# Side-chain edits in a minibinder against a bacterial DUF2384 protein

The target is a bacterial protein containing a DUF2384 domain. Its site spans helices and adjoining loops, offering nonpolar side chains, exposed backbone and charges of both signs.

Target sequence: MSIQARVARGDLRAYEDSVRLTPPELVERLRDLLGAKLVAYLGSVQETRAVRQWADAADRRTPSTEVLNRLRMAYRIAALLRGKDSAAVVQAWFQGMNPRLDDLAPARLLREGDLEQVGAAILAAARAFAAAG

Starting binder, 66 residues: MTEKEIKEAIKELAKELAKEYVKQYPDKRPREIVALIIEKIPEKFWPYGGFELDEQLILEFVKEAQ

In silico complex, binder last:
Amino acid sequence: MSIQARVARGDLRAYEDSVRLTPPELVERLRDLLGAKLVAYLGSVQETRAVRQWADAADRRTPSTEVLNRLRMAYRIAALLRGKDSAAVVQAWFQGMNPRLDDLAPARLLREGDLEQVGAAILAAARAFAAAG
Amino acid sequence: MTEKEIKEAIKELAKELAKEYVKQYPDKRPREIVALIIEKIPEKFWPYGGFELDEQLILEFVKEAQ
Repeated sequence: MSIQARVARGDLRAYEDSVRLTPPELVERLRDLLGAKLVAYLGSVQETRAVRQWADAADRRTPSTEVLNRLRMAYRIAALLRGKDSAAVVQAWFQGMNPRLDDLAPARLLREGDLEQVGAAILAAARAFAAAG
Repeated sequence: MTEKEIKEAIKELAKELAKEYVKQYPDKRPREIVALIIEKIPEKFWPYGGFELDEQLILEFVKEAQ
């Protein structure tokens, strides 16, 4: 099986999980992959307490639809990368400037960008990182 | 501190850590050592604080130290 086929399978599996998980499950797993601070940043909240509340299935607080869409994309990417690299490497990738993304960090582009406009580019950059490995 | 001064301070820190970590972790891949270095950079110098880290430059420091 080619490297490209492995990356494509990993992406498909990560995508399916990202749309299947409930919001608390999504946030819980994303926090395990990226840490609470990075999830708070992506979620546009100042404190990791909000992330803990979102991850608690008994809590009625849930991210807005816009934030949830960002977190689903972040989960898809993080899960894809985690298949081959440690959580630390994945977290570094989200936070470091990326030449494929005009030298912006993927986390900043996810947080601040319009996903309909930037989502494909971020995903392509993630797939390239997974393939280079 | 100006953005330029911050970037230079980060470069100096990353360069010193690269030398140390290559010796300490001879079996880690360069991208793994880069991730360890990035964990040591204060978070105020991350996207949280409005700065982008030059991960490719840090990778070059790691490769040079090997």

Every structure and outcome described here comes from computation, and none has been measured. Each trial edits the running best and is compared with it. The starting binder cannot be placed reliably on the target, so its contacts are unknown.

## Trial 1: Glu52 to Ile and Leu53 to Met

Changing Glu52 to Ile and Leu53 to Met is predicted to be neutral. The pair removes a negative charge from a binder loop and keeps its neighbor nonpolar. Neither version has a dependable docking geometry, and the starting design stays.

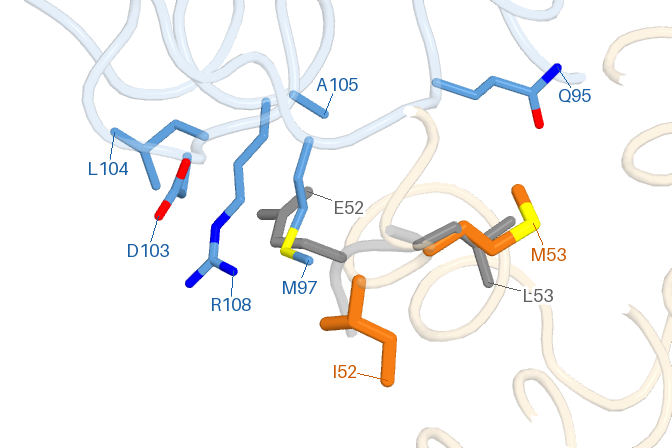
Glu52 to Ile and Leu53 to Met, with old side chains gray, new ones orange, and target residues, including Gln95, Met97 and Arg108, blue. These views use one predicted model apiece and draw its polar contacts as dashes; only those that persist from model to model count as bonds in the text.

## Trial 2: Arg31 to His

Arg31 to His, in the binder's second helix, is predicted to be deleterious. Histidine is shorter than arginine and usually uncharged, so reach or charge may matter, although no contacts can be assigned to either version.

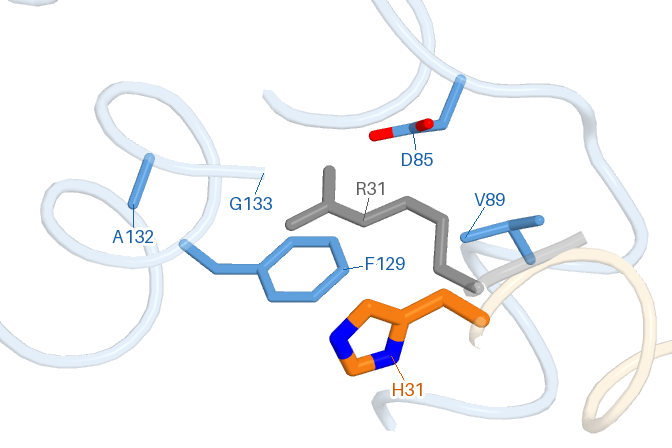
Arg31 to His, with target Asp85, Val89 and Phe129.

## Trial 3: Ala35 to Ser and Tyr48 to Thr

With Ala35 to Ser and Tyr48 to Thr, the design is expected to be a weaker binder. Its second helix gains a hydroxyl and a loop loses an aromatic ring. The placement remains uncertain, and either edit could be responsible.

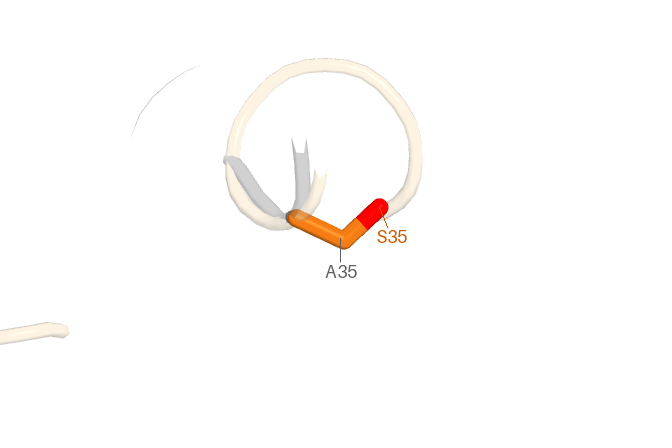
Ala35 to Ser, with the old binder overlaid on the new pose and no target residue near enough to draw.

## Trial 4: Arg31 to Ala and Trp46 to Lys

Arg31 to Ala together with Trp46 to Lys is predicted to be harmful. The binder loses a long cationic side chain from its second helix and trades a loop aromatic for a charge. There is no reliable interface to explain the result.

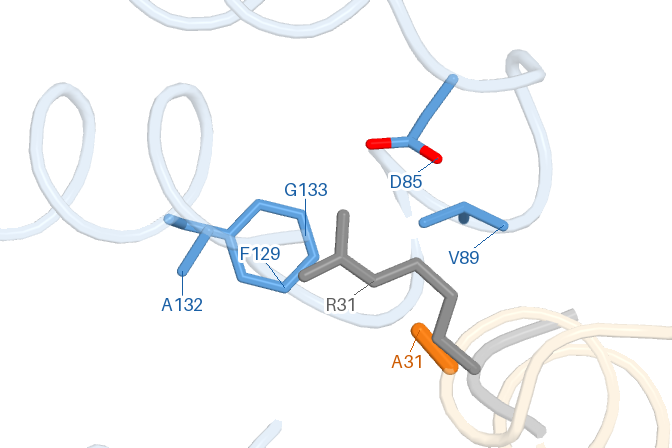
Arg31 to Ala, with target Asp85, Val89 and Phe129.

## Trial 5: Phe51 to Arg and Glu55 to Tyr

Phe51 to Arg with Glu55 to Tyr is predicted to be beneficial, and both edits are carried forward. The binder now takes a defined position. Tyr55, in its third helix, rests against target Ala92 and Gly96, while the loop residue Arg51 makes no persistent contact.

Alanine and glycine leave room for a broad ring to approach the target's backbone, a setting that plausibly suits tyrosine better than charged glutamate. Because the edits arrive together, however, neither can take sole credit.

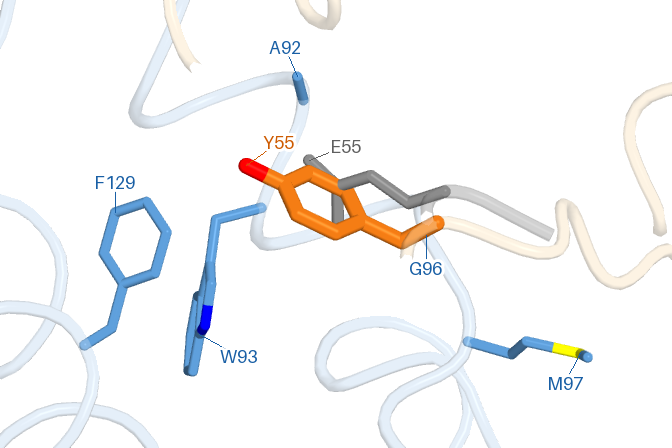
Glu55 to Tyr, with target Ala92, Trp93, Gly96, Met97 and Phe129.

## Trial 6: Arg31 to Met

Arg31 to Met is predicted to destabilize the complex greatly. In the running best, Arg31 forms a salt bridge with target Asp85, lies against Val89, Phe129 and Gly133, and hydrogen-bonds to the Phe129 backbone. With methionine, the binder loses its defined position. Methionine can mimic arginine's nonpolar stem but not its charged tip, which suggests that the polar interactions matter.

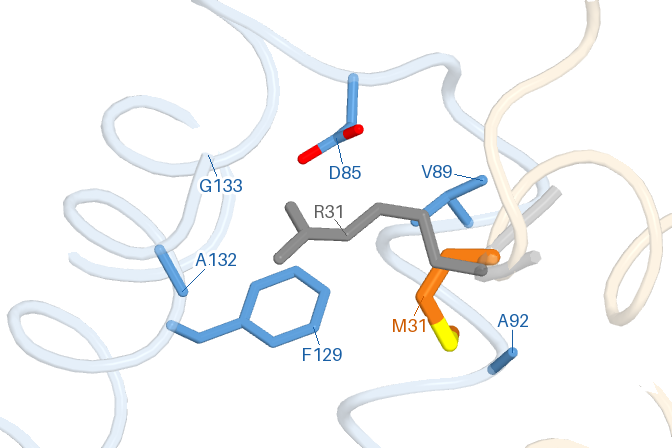
Arg31 to Met, with target Asp85, Val89, Phe129 and Gly133.

## Trial 7: Pro47 to Asp and Leu53 to Lys

The loop edits Pro47 to Asp and Leu53 to Lys are expected to give a weaker binder. Beforehand, Pro47 has no lasting target contact, and Leu53 shares a backbone hydrogen bond with target Met97. Afterward, the docking is uncertain. Losing proline's rigidity or adding charges could disturb the loop, but these effects cannot be separated.

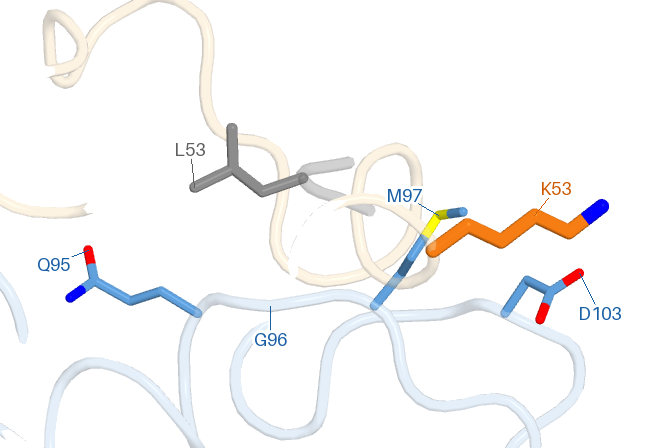
Leu53 to Lys, with the variant overlaid on the earlier pose beside target Gln95, Gly96, Met97 and Asp103.

## Trial 8: Gln56 to Arg

Gln56 to Arg is predicted to be deleterious. The glutamine, in the binder's third helix, leans on target Pro99, whereas the arginine variant has no dependable placement. A proline ring offers nothing to balance a charge, so a longer, cationic side chain may fit poorly.

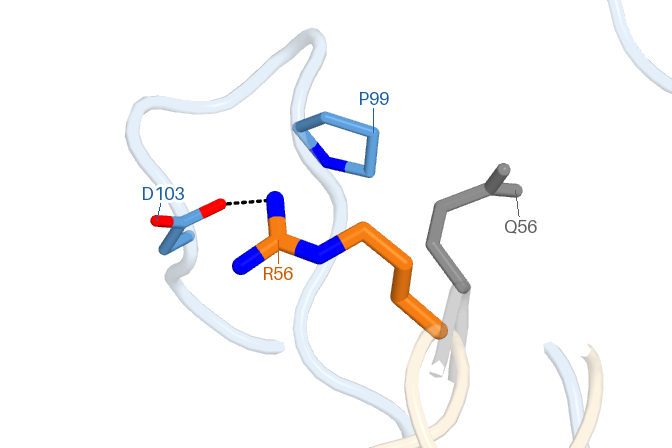
Gln56 to Arg, with target Pro99 and Asp103.

## Trial 9: Arg29 to Pro and Tyr48 to Asn

Changing Arg29 to Pro and Tyr48 to Asn, both in binder loops, is predicted to be harmful. Arg29 pairs with target Asp85 and hydrogen-bonds to the Gly133 backbone, while Tyr48 has no consistent partner. The variant's position is unresolved. Proline cannot reproduce arginine's side-chain interactions, a likely cost, though the edit at 48 may contribute.

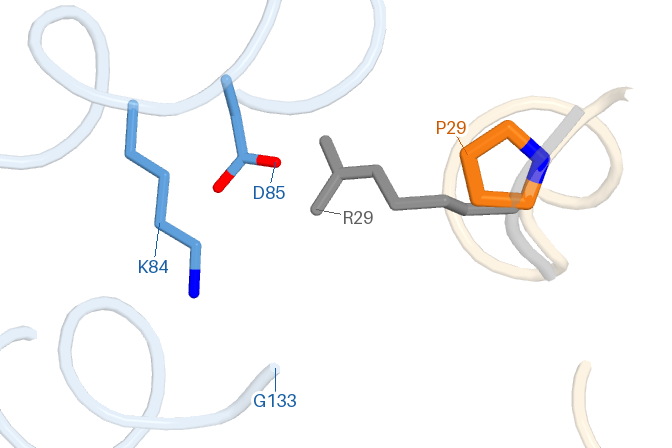
Arg29 to Pro, with target Lys84, Asp85 and Gly133.

## Trial 10: Gly50 to Phe

Gly50 to Phe is predicted to stabilize the complex greatly, and it joins the running best. The loop glycine makes no sustained contact, but phenylalanine settles against target Tyr41, Gln95 and Ala105. Binder Glu52 also gains a hydrogen bond to the Ala105 backbone.

The ring probably fills space that glycine leaves empty, burying nonpolar surface beside the target's tyrosine. Replacing a flexible glycine may also steady the loop and help position its neighbors.

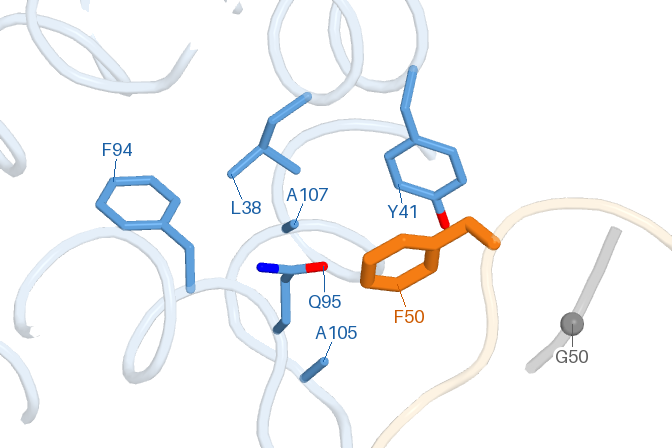
Gly50 to Phe, with the old binder overlaid on the new pose beside target Leu38, Tyr41, Gln95, Ala105 and Ala107.

## Trial 11: Glu43 to Asp and Asp54 to Glu

Glu43 to Asp with Asp54 to Glu is predicted to be harmless, but brings no clear gain and is not kept. Both loop positions retain their target partners: 43 its salt bridge with Lys37, and 54 its contact with Met97. Binder Leu53 additionally touches target Gln95. These acidic positions appear to tolerate a small change in length.

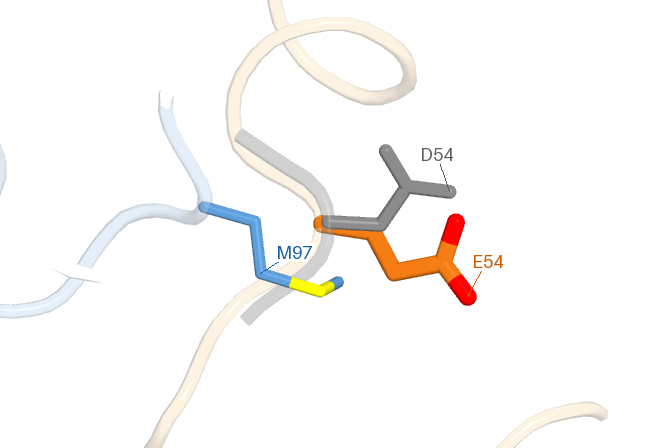
Asp54 to Glu, with target Met97.

## Trial 12: Leu53 to Lys

On its own, Leu53 to Lys is predicted to be strongly deleterious. The loop keeps its backbone hydrogen bonds with target Gln95 and Met97, and lysine even adds a hydrogen bond to Gln95, so the contacts do not explain the loss. One possibility is the cost of drawing a charge partly out of water without an opposite charge to meet it.

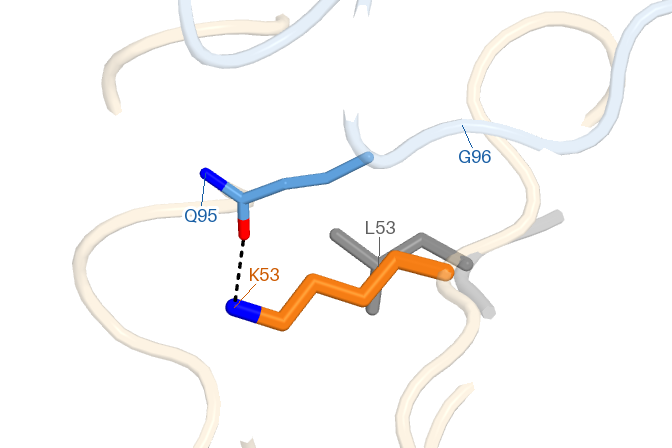
Leu53 to Lys, with target Gln95 and Gly96.

## Trial 13: Arg31 to Tyr

Arg31 to Tyr is expected to make a much weaker binder. Tyrosine still touches target Phe129, but gives up the Asp85 salt bridge, the hydrogen bond to the Phe129 backbone, and the contacts with Val89 and Gly133. As with histidine and methionine, bulk seems a poor substitute for arginine's reach and charge.

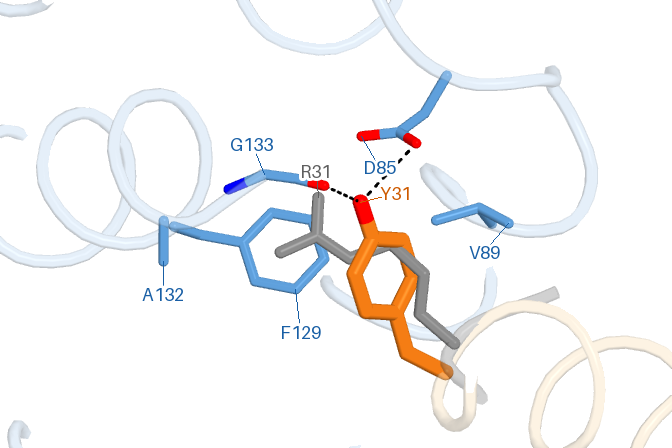
Arg31 to Tyr, with target Asp85, Val89, Phe129 and Gly133.

## Trial 14: Ala35 to Ile and Asp54 to Val

Ala35 to Ile with Asp54 to Val is predicted to be very harmful. Ala35, in the binder's second helix, fits against target Ala88 and Val89, and Asp54 against Met97. The variant cannot be docked reliably. Isoleucine may crowd a close approach between helices, or branched valine may distort the loop.

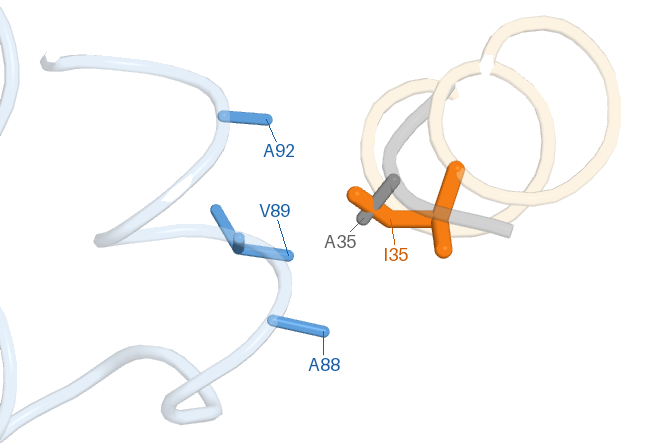
Ala35 to Ile, with target Ala88, Val89 and Ala92.

## Trial 15: Ile6 to Leu and Tyr55 to Gln

Together, Ile6 to Leu and Tyr55 to Gln are predicted to destabilize the complex severely. Position 6, in the binder's first helix, has no regular target contact in either form. Gln55 still meets target Ala92 and Gly96 and adds a hydrogen bond to the Ala92 backbone, but binder Gln56 loses touch with target Pro99. The new bond may not repay the loss of a broad ring, although an effect of Leu6 on the fold cannot be excluded.

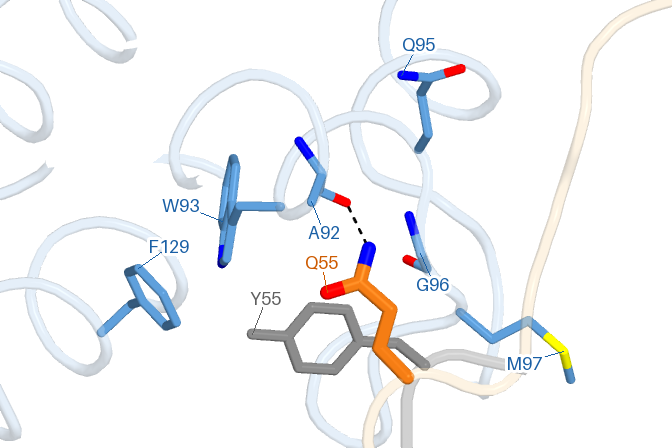
Tyr55 to Gln, with target Ala92, Trp93, Gly96 and Met97.

## Trial 16: Asp54 to Leu and Gln56 to Leu

A much weaker binder is expected from Asp54 to Leu with Gln56 to Leu. The original residues lie against target Met97 and Pro99, respectively, and the variant has no well-defined placement. Nonpolar partners do not necessarily call for leucine. Aspartate just before a helix often caps it, but Glu54 is tolerated in trial 11, so polarity may matter more than exact shape.

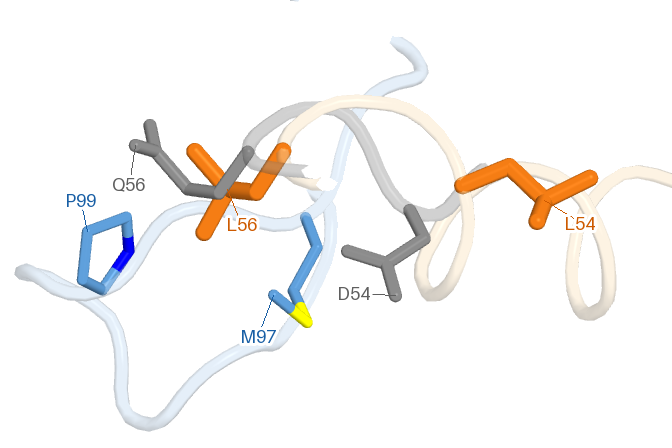
Asp54 to Leu and Gln56 to Leu, with target Met97 and Pro99.

## Trial 17: Val34 to Ile and Leu53 to Asn

Val34 to Ile with Leu53 to Asn is predicted to be helpful, and both are kept. Position 34, in the binder's second helix, has no persistent target contact before or after. Asn53 preserves the backbone pairing with target Gln95 and Met97 and adds a hydrogen bond to the Gln95 backbone. The backbone of binder Arg51 also gains a bond to Gln95, while binder Glu52 loses its contacts with target Met97 and Ala105, including its hydrogen bond.

A short, neutral amide may satisfy exposed backbone without the charge that lysine brings. Ile34 could also improve the binder's internal packing, so the gain belongs to the pair.

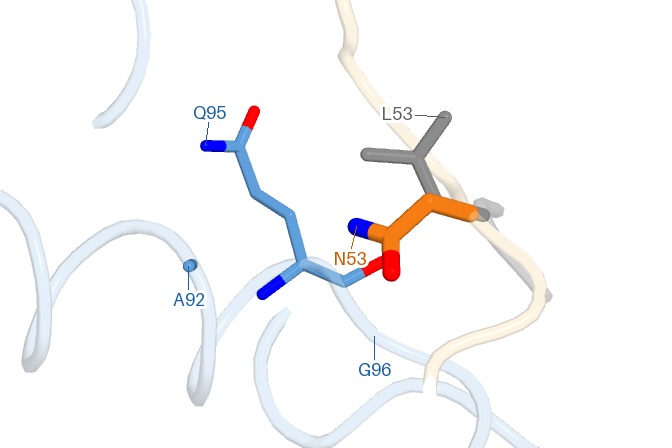
Leu53 to Asn, with target Ala92, Gln95 and Gly96.

## The resulting design

The overall best is the design from trial 17, carrying Val34 to Ile, Gly50 to Phe, Phe51 to Arg, Leu53 to Asn and Glu55 to Tyr. It is expected to be a far stronger binder than the start, and its interface is modelled with confidence.

Final sequence: MTEKEIKEAIKELAKELAKEYVKQYPDKRPREIIALIIEKIPEKFWPYGFRENDYQLILEFVKEAQ

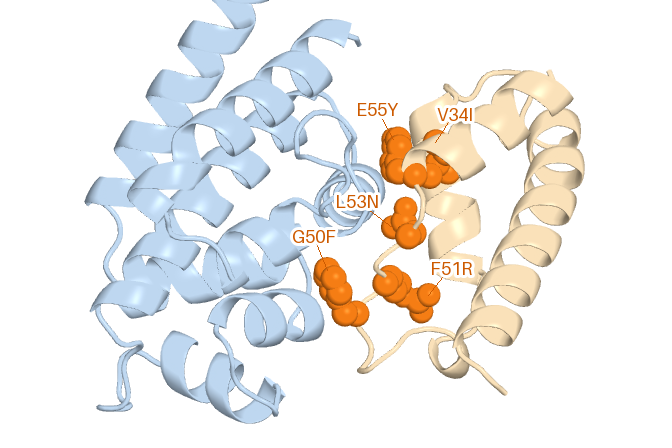
The whole final complex, with the target pale blue, the binder pale orange, and side chains that differ from the start as orange spheres.

## What this target wants from a binder

The predictions favor aromatic rings at binder positions 50 and 55. Phe50, the best-supported single gain, ends up against target Leu38, Tyr41, Gln95 and Ala107. Tyr55 covers target Ala92 and Gly96, though its evidence comes from paired edits. Between them, the favored loop pairs its backbone with target Gln95 and Met97 and carries an uncharged residue, such as asparagine, at 53.

They also favor matched charges. Binder Arg31 combines a salt bridge to target Asp85 with nonpolar contact and backbone hydrogen bonding, and Arg29 engages the same aspartate. Acidic binder residues at 43 and 52 meet target Lys37 and Arg108, respectively. Binder Glu32 and the small Ala35 lie against target Val89, an acidic residue at 54 against Met97, and Gln56 against Pro99.

The predictions argue against replacing Arg31, placing lysine at 53 or placing arginine at 56. Paired edits suggest, less firmly, avoiding proline at 29, larger residues at 35, and aliphatic replacements at 54 and 56. An added hydrogen bond does not by itself ensure better predicted binding if it comes with an unpaired charge or the loss of a well-seated ring.